# Mutating a minibinder against a Mut7-C RNAse domain-containing protein

Our target was a Mut7-C RNAse domain-containing protein: MASPEETAIVLDVMCGGLRTILRMVGYDTAYALERGIEADDEIRALAESEGRVLCTRDASLAESTENAVLLRTTDTDEQLAELAAAGFELELTEPRRNSVCNGPVAELSSDDSTPEYAPDPADRRCWRCRDCGQVYWRGSHWDDVAARLKSL

Our starting minibinder was: QRLRIEDLTRAQAEGVLAVFRRAAREDWNLSQILRALKQVGREVVPGAQARLWTDFVYDLIGDVAYLLANGYTRRGAARYLANAARRQLERLDQ

This is the structural model for those sequences.
Amino acid sequence: MASPEETAIVLDVMCGGLRTILRMVGYDTAYALERGIEADDEIRALAESEGRVLCTRDASLAESTENAVLLRTTDTDEQLAELAAAGFELELTEPRRNSVCNGPVAELSSDDSTPEYAPDPADRRCWRCRDCGQVYWRGSHWDDVAARLKSL
Amino acid sequence: QRLRIEDLTRAQAEGVLAVFRRAAREDWNLSQILRALKQVGREVVPGAQARLWTDFVYDLIGDVAYLLANGYTRRGAARYLANAARRQLERLDQ
């Protein structure tokens, strides 16, 4: 059983489509291309040195990596179903990770200021990424992803 | 009660379409889109629906941000939402 609190992930180059949803669930999710690496040896080294489960479509890489999940499909929903079958918790609760930069987020208090693009925290709950400062809130896309995950 | 693009009146959908077409053409950031959508609300949304419109606007801004997180360019995300508004206008014509 893998949980966002205890499991960190690295996605190989072919699995980048999973980034946003895994981060929304709360997984610390590295992506090989965001780290500037593509070679199998470098991806394995990243997984091992940072204690991450590698998600890959490459059977040879999966076999040579101690903690890996081989994904057999290319469609993101099918890949999410494969991860769920492999024991990954895939439920939205509340924002814990920045889906873009992978940084942790913290909830703003109702009297905090927000940038113009974001709602007033007194009107809608908001979170700020500790790494990049981006402000997030839950909207229709959050509800849509939650429904997708429940239907897996 | 939440507004979706499928719930918009013709005037509202025309306003949303115009905003996202311009956003795509001029490569607008989220704040520019937000300000324009708020202006549409002042022009074509009854005062009784002001809160529903505000919530809808922030849902749309969140949708743009979600598309950007999934690899869309700002222009591409704006075109995606322009197309959604155009489809609502087509539905209203039928």

Every structure and binding outcome here came from computation, and none was measured.

## R35N, Y66S and N70Q

We began with R to N at position 35, Y to S at position 66 and N to Q at position 70. What these mutations did to predicted binding was weaken it greatly relative to the parent, meaning the best design so far.

The binder's R35 had formed a salt bridge with target E116, while its N70 only grazed target T20. Its Y66 had rested against target T20, M24, H141 and V145, a patch that serine is probably too small to cover. The variant could not be placed reliably, so we kept the parent.

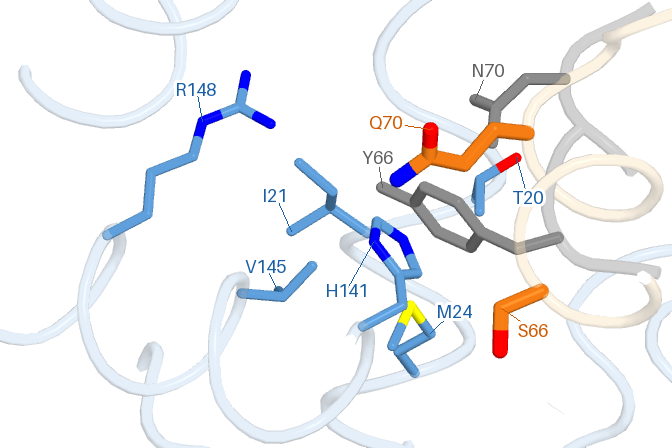
Y to S at position 66 and N to Q at position 70 near target T20, M24 and H141, with old side chains gray, new ones orange and target residues blue. Here and below, any dashes link polar atoms that lie close in one sampled model; the text counts only contacts that most of the models share.

## R2H, Y58F and A69L

The short version for R to H at position 2, Y to F at position 58 and A to L at position 69: likely much worse binding.

In the parent, R2 paired with target D143, Y58 lay against target A118 and P119, and A69 brushed target T20, S99 and V100. Mostly neutral histidine would be a poor partner for aspartate, but with three mutations and no dependable bound structure, the cause stayed open.

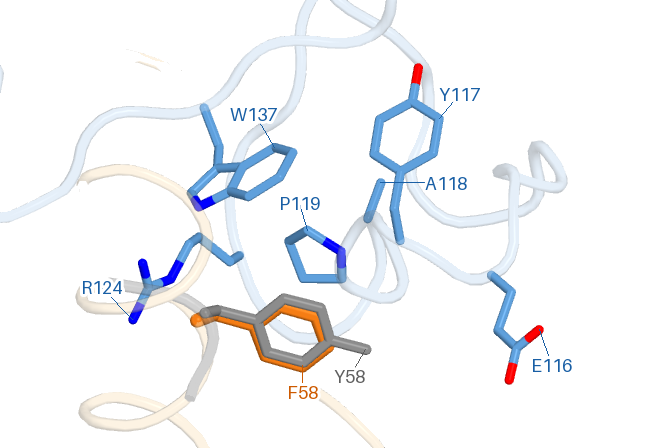
Y to F at position 58, near target A118, P119 and W137.

## S31M, D59Y and N70H

With S to M at position 31, D to Y at position 59 and N to H at position 70, modelled binding came out far weaker than for the parent.

Binder S31 had touched target E116, and binder D59 had bridged to target R124 while hydrogen bonding to the backbone of target S140. Tyrosine replaced that charge with bulk, perhaps one reason no convincing complex emerged.

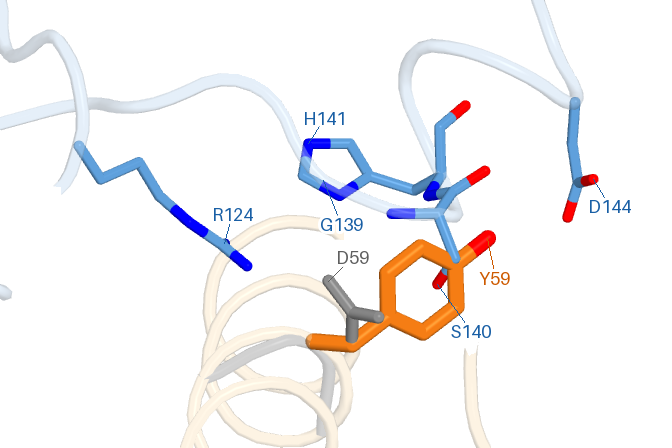
D to Y at position 59, overlaid on the parent's pose near target R124 and S140.

## S31N, D59T and Y66S

Predicted affinity following S to N at position 31, D to T at position 59 and Y to S at position 66 turned out much lower.

The binder gave up both the acid facing target R124 and the ring covering target M24 and V145. Either loss could have left its placement uncertain.

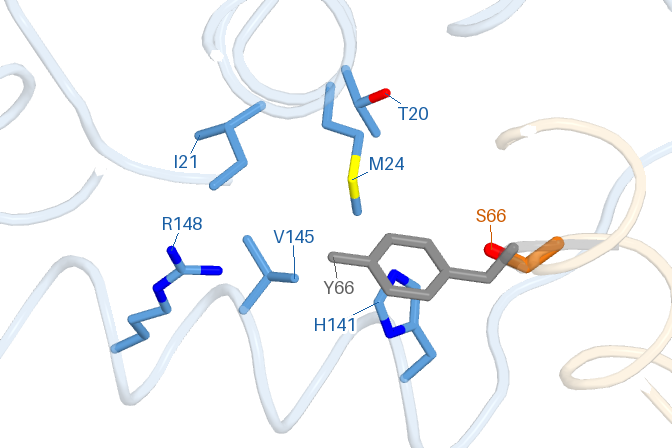
Y to S at position 66, near target M24, H141 and V145.

## S31W

What S to W at position 31 did to computed binding was weaken it sharply.

The small serine had sat against target E116, and with tryptophan there was no clear binding mode. Presumably the broad, rigid ring did not fit beside that target loop.

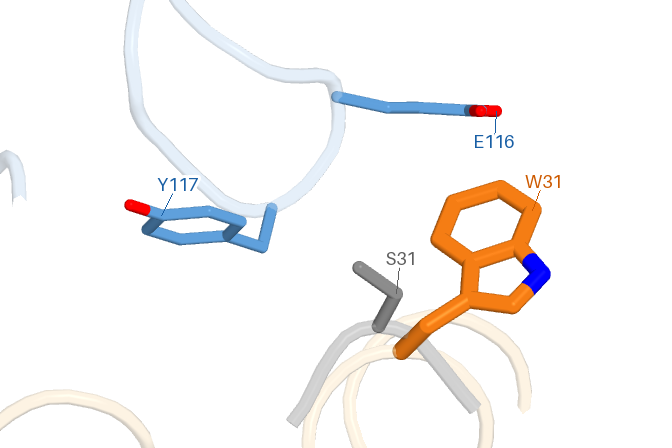
S to W at position 31, beside target E116 and Y117.

## L34Y, R35K and D59M

For L to Y at position 34, R to K at position 35 and D to M at position 59, the short version was much worse expected binding.

Binder L34 had leaned on target E116 and Y117, next to the binder's R35 salt bridge. Lysine kept that positive charge, but tyrosine added bulk, and methionine could not pair with target R124. No trustworthy pose remained to show which mattered.

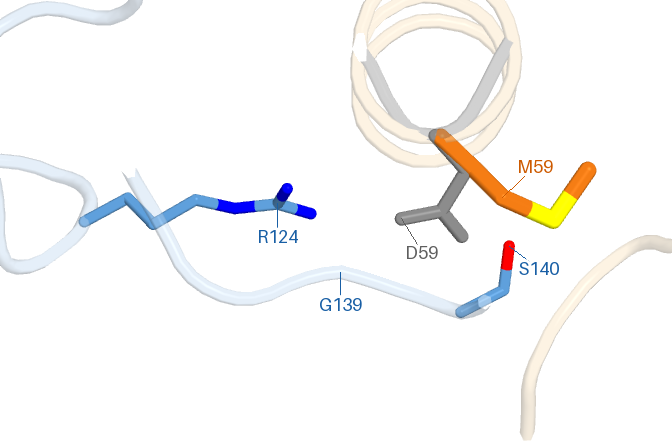
D to M at position 59, overlaid on the parent's pose near target R124, G139 and S140.

## L30V

With L to V at position 30, predicted binding came out far below the parent's.

Leucine had reached the ring of target Y117. Valine is shorter and less comfortable in a helix, and either property might explain why the variant had no well-defined position on the target.

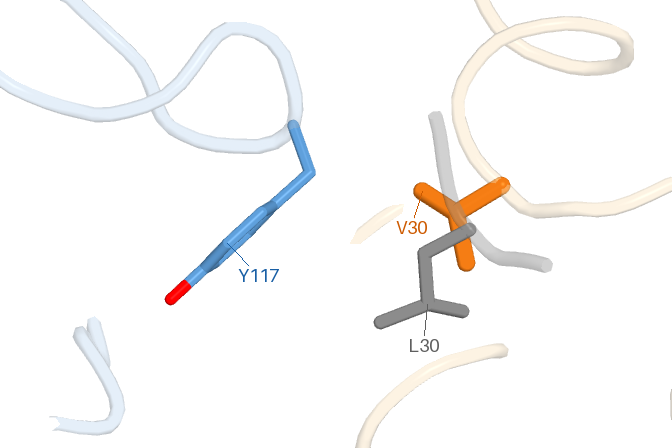
L to V at position 30, beside target Y117.

## D59N, D63N and Y66F

Computed affinity following D to N at position 59, D to N at position 63 and Y to F at position 66 turned out much lower.

Binder D59 had paired with target R124, and binder D63 had hydrogen bonded to target S140. The shapes hardly changed, yet the complex became uncertain, suggesting that the charges, the hydroxyl or both mattered.

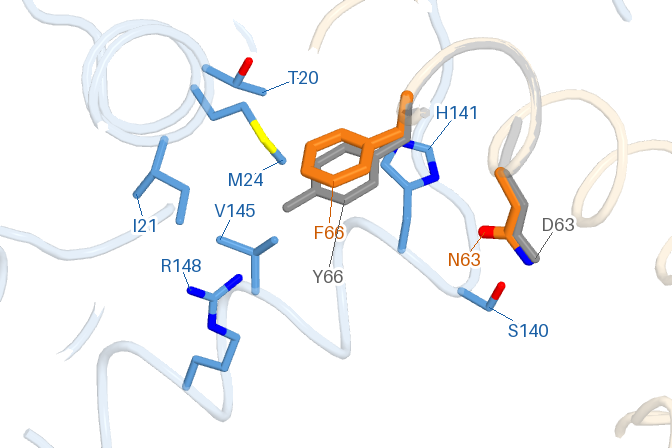
Y to F at position 66 and D to N at position 63, overlaid on the parent's pose near target M24, S140 and H141.

## G62A

What G to A at position 62 did to predicted binding was strengthen it greatly.

Glycine had scarcely reached target W137 and H141, whereas alanine's methyl group settled against W137. Elsewhere, binder R4 gained a salt bridge with target D144. Alanine probably filled a gap and may also have steadied the binder's third helix. This variant became the parent.

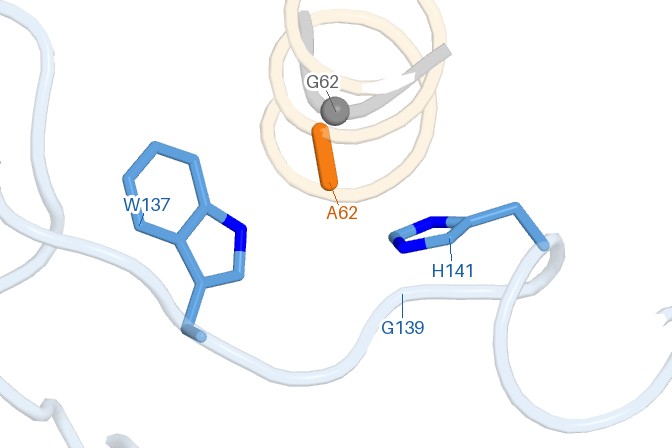
G to A at position 62, near target W137, G139 and H141.

## A24V, A62S and Y66F

The short version for A to V at position 24, A to S at position 62 and Y to F at position 66: a prediction of far worse binding.

Binder position 24 had no lasting target contact before or after. Binder S62 still met target W137, but brought a polar group to an aromatic surface. Binder F66 kept target M24, H141 and V145 and lost T20. Either interface change could have contributed.

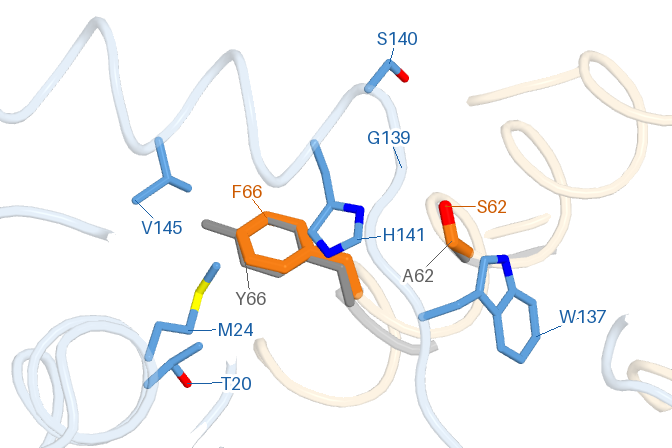
Y to F at position 66 and A to S at position 62, near target T20, M24, W137 and H141.

## Y58I, A62G and D63F

With Y to I at position 58, A to G at position 62 and D to F at position 63, modelled binding came out much weaker than for the parent.

The binder lost its ring against target A118, P119 and W137, its methyl against W137 and its hydrogen-bonding partner for target S140. The return to glycine undid a helpful mutation, though all three may have contributed to the lack of a credible pose.

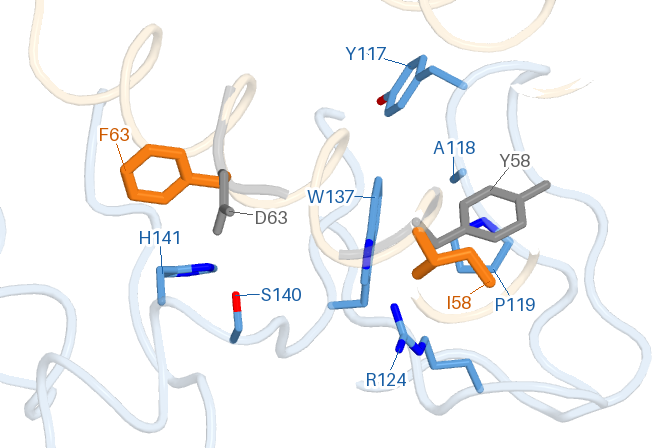
Y to I at position 58 and D to F at position 63, overlaid on the parent's pose near target P119, W137 and S140.

## R4K, D59A and A62S

Expected affinity following R to K at position 4, D to A at position 59 and A to S at position 62 turned out far lower.

These positions had met target D144, R124 and W137, respectively. Lysine could in principle preserve a salt bridge while alanine could not, but the new contacts were too uncertain to read.

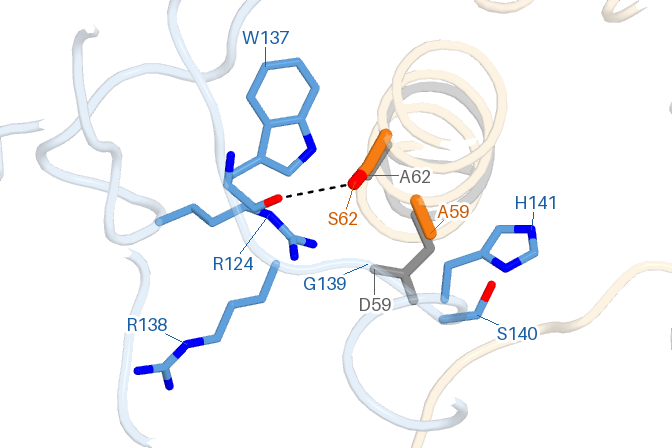
A to S at position 62 and D to A at position 59, near target R124 and W137.

## Y66F

What Y to F at position 66 did to predicted binding, on its own, was weaken it.

The ring still touched target T20, M24, H141 and V145, so the local contacts did not explain the drop. Farther away, binder R4 lost its bridge to target D144. The hydroxyl may have helped seat the binder as a whole.

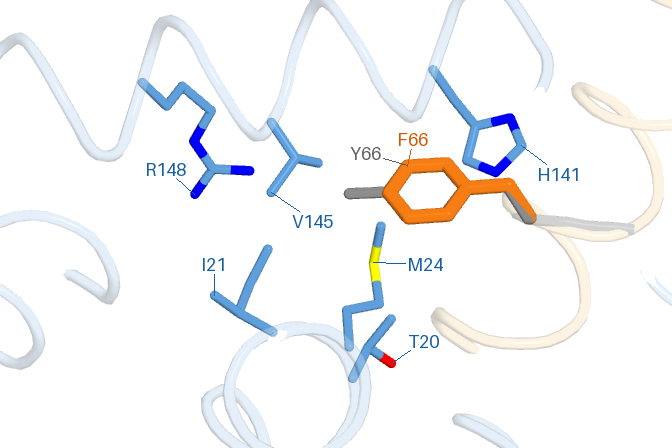
Y to F at position 66, near target T20, M24, H141 and V145.

## D59E

The short version for D to E at position 59: much worse computed binding.

Aspartate had paired with target R124 while lying against target G139. Glutamate kept the charge and added just one methylene, yet gave no reliable complex. This site apparently depended on side-chain length, so charge alone was not enough.

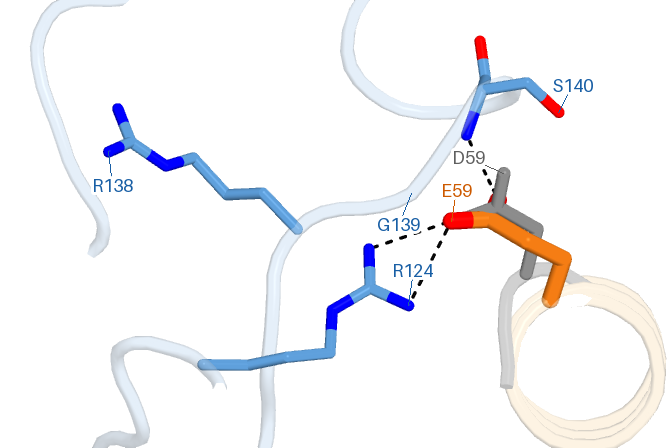
D to E at position 59, near target R124, G139 and S140.

## S31L, A65Q and N70L

With S to L at position 31, A to Q at position 65 and N to L at position 70, predicted binding came out stronger than for the parent.

Binder A65 had made no consistent contact, but glutamine hydrogen bonded to the backbone of target V135 and lay against target Y136 and W137. Binder L70 still touched target T20, without asparagine's hydrogen bond. Binder L31 stayed against target E116, while binder R35 lost its packing there.

Glutamine's reach to the target strand was a plausible source of the gain, although no variant isolated it. All three mutations went into the new parent.

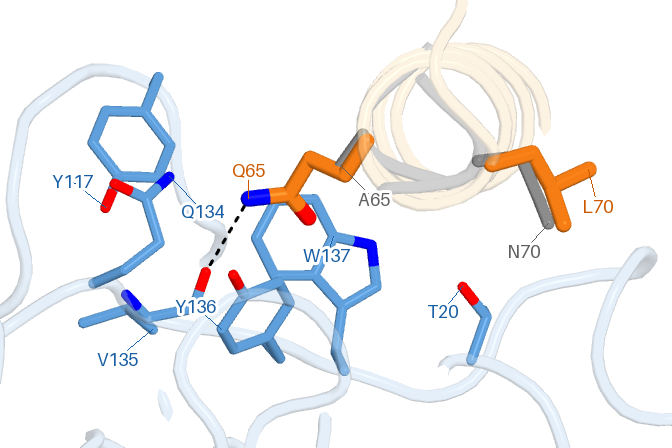
A to Q at position 65 and N to L at position 70, near target T20, V135, Y136 and W137.

## L30Y, I61P and Y66K

Modelled affinity following L to Y at position 30, I to P at position 61 and Y to K at position 66 turned out much lower.

Binder L30 and I61 had rested on target Y117 and W137, respectively. Proline could have distorted the third helix, and lysine put a charge where a ring had covered target M24 and V145. Without a dependable pose, these remained inferences.

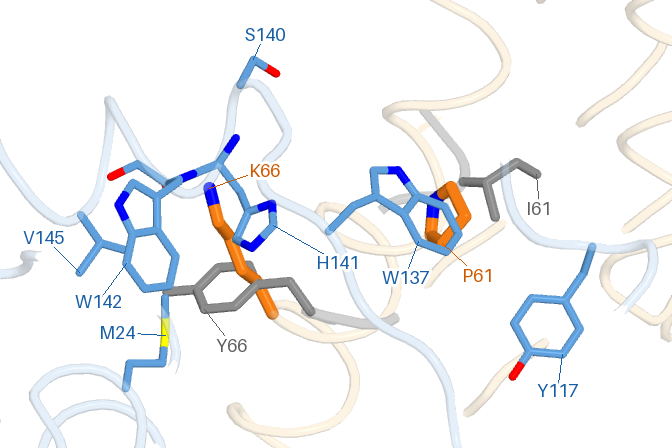
Y to K at position 66 and I to P at position 61, overlaid on the parent's pose near target M24, W137 and V145.

## A69E

What A to E at position 69 did to predicted binding was weaken it severely.

The backbone hydrogen bond with target T20 survived, and glutamate added contact with target V100 and Y136, hydrogen bonding to the latter. Binder D63 gained hydrogen bonds to target S140 and H141, while binder Q65 lost its packing against target Y136.

So the contacts did not readily explain the result. Partly burying a charge may have cost more than the new bonds repaid.

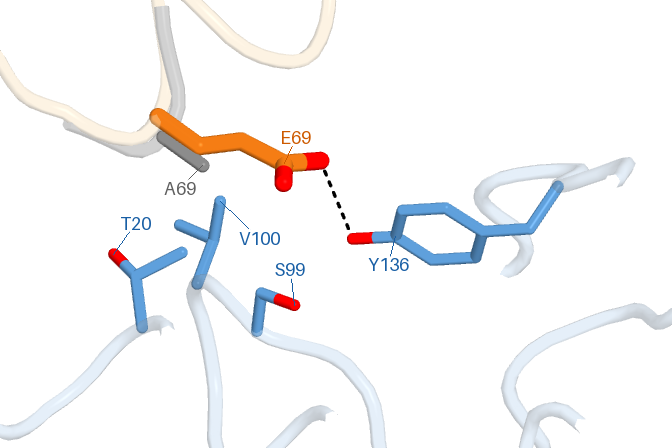
A to E at position 69, near target T20, S99, V100 and Y136.

## L31S, I61L and A62M

The short version for L to S at position 31, I to L at position 61 and A to M at position 62: better predicted binding.

Binder S31 and L61 kept the contacts with target E116 and W137, respectively. Where alanine had met only target W137, methionine also reached Y136 and H141. Binder Q65 traded its contact with target W137 for a hydrogen bond to target Q134, and binder R2 and R35 regained packing against target S140 and E116, respectively.

Flexible, nonpolar methionine plausibly suited those aromatic residues, but the credit belonged to the three mutations together, and all were kept.

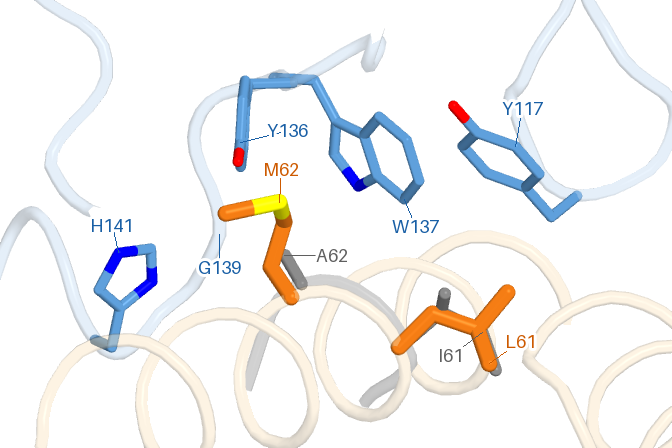
A to M at position 62 and I to L at position 61, near target Y136, W137 and H141.

## What this target wanted

That last variant was the best overall, with far better predicted binding than the start. It differed from the start by carrying L61, M62, Q65 and L70.

Its sequence was: QRLRIEDLTRAQAEGVLAVFRRAAREDWNLSQILRALKQVGREVVPGAQARLWTDFVYDLLMDVQYLLALGYTRRGAARYLANAARRQLERLDQ

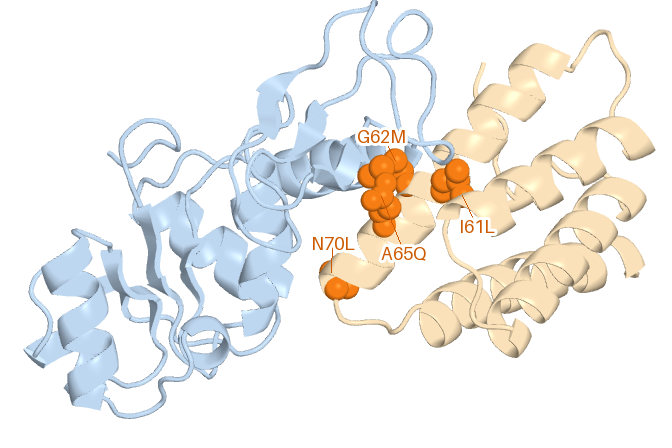
The whole final complex, with the target pale blue, the binder pale orange and side chains that differ from the start as orange spheres.

The predictions favored an interface carried by the binder's third helix. Binder Y58, L61 and a nonpolar residue at position 62 gathered around target W137. Alanine at 62 clearly outdid glycine, and methionine featured in the best design. The predictions also preferred aspartate at binder position 59, facing target R124, and tyrosine at 66, over target T20, M24, H141 and V145. Binder Q65 along the target strand and L70 against target T20 were supported only in combination.

Around that core, the best design kept binder L30, S31, L34 and R35 against the target's E116 and Y117 loop, with binder R2 and R4 paired to target D143 and D144.

As for what to avoid in the binder, single mutations argued against valine at 30, tryptophan at 31, glutamate at 59 or 69, glycine at 62 and phenylalanine at 66. Even conservative swaps could lower predicted affinity, and extra contacts did not always raise it.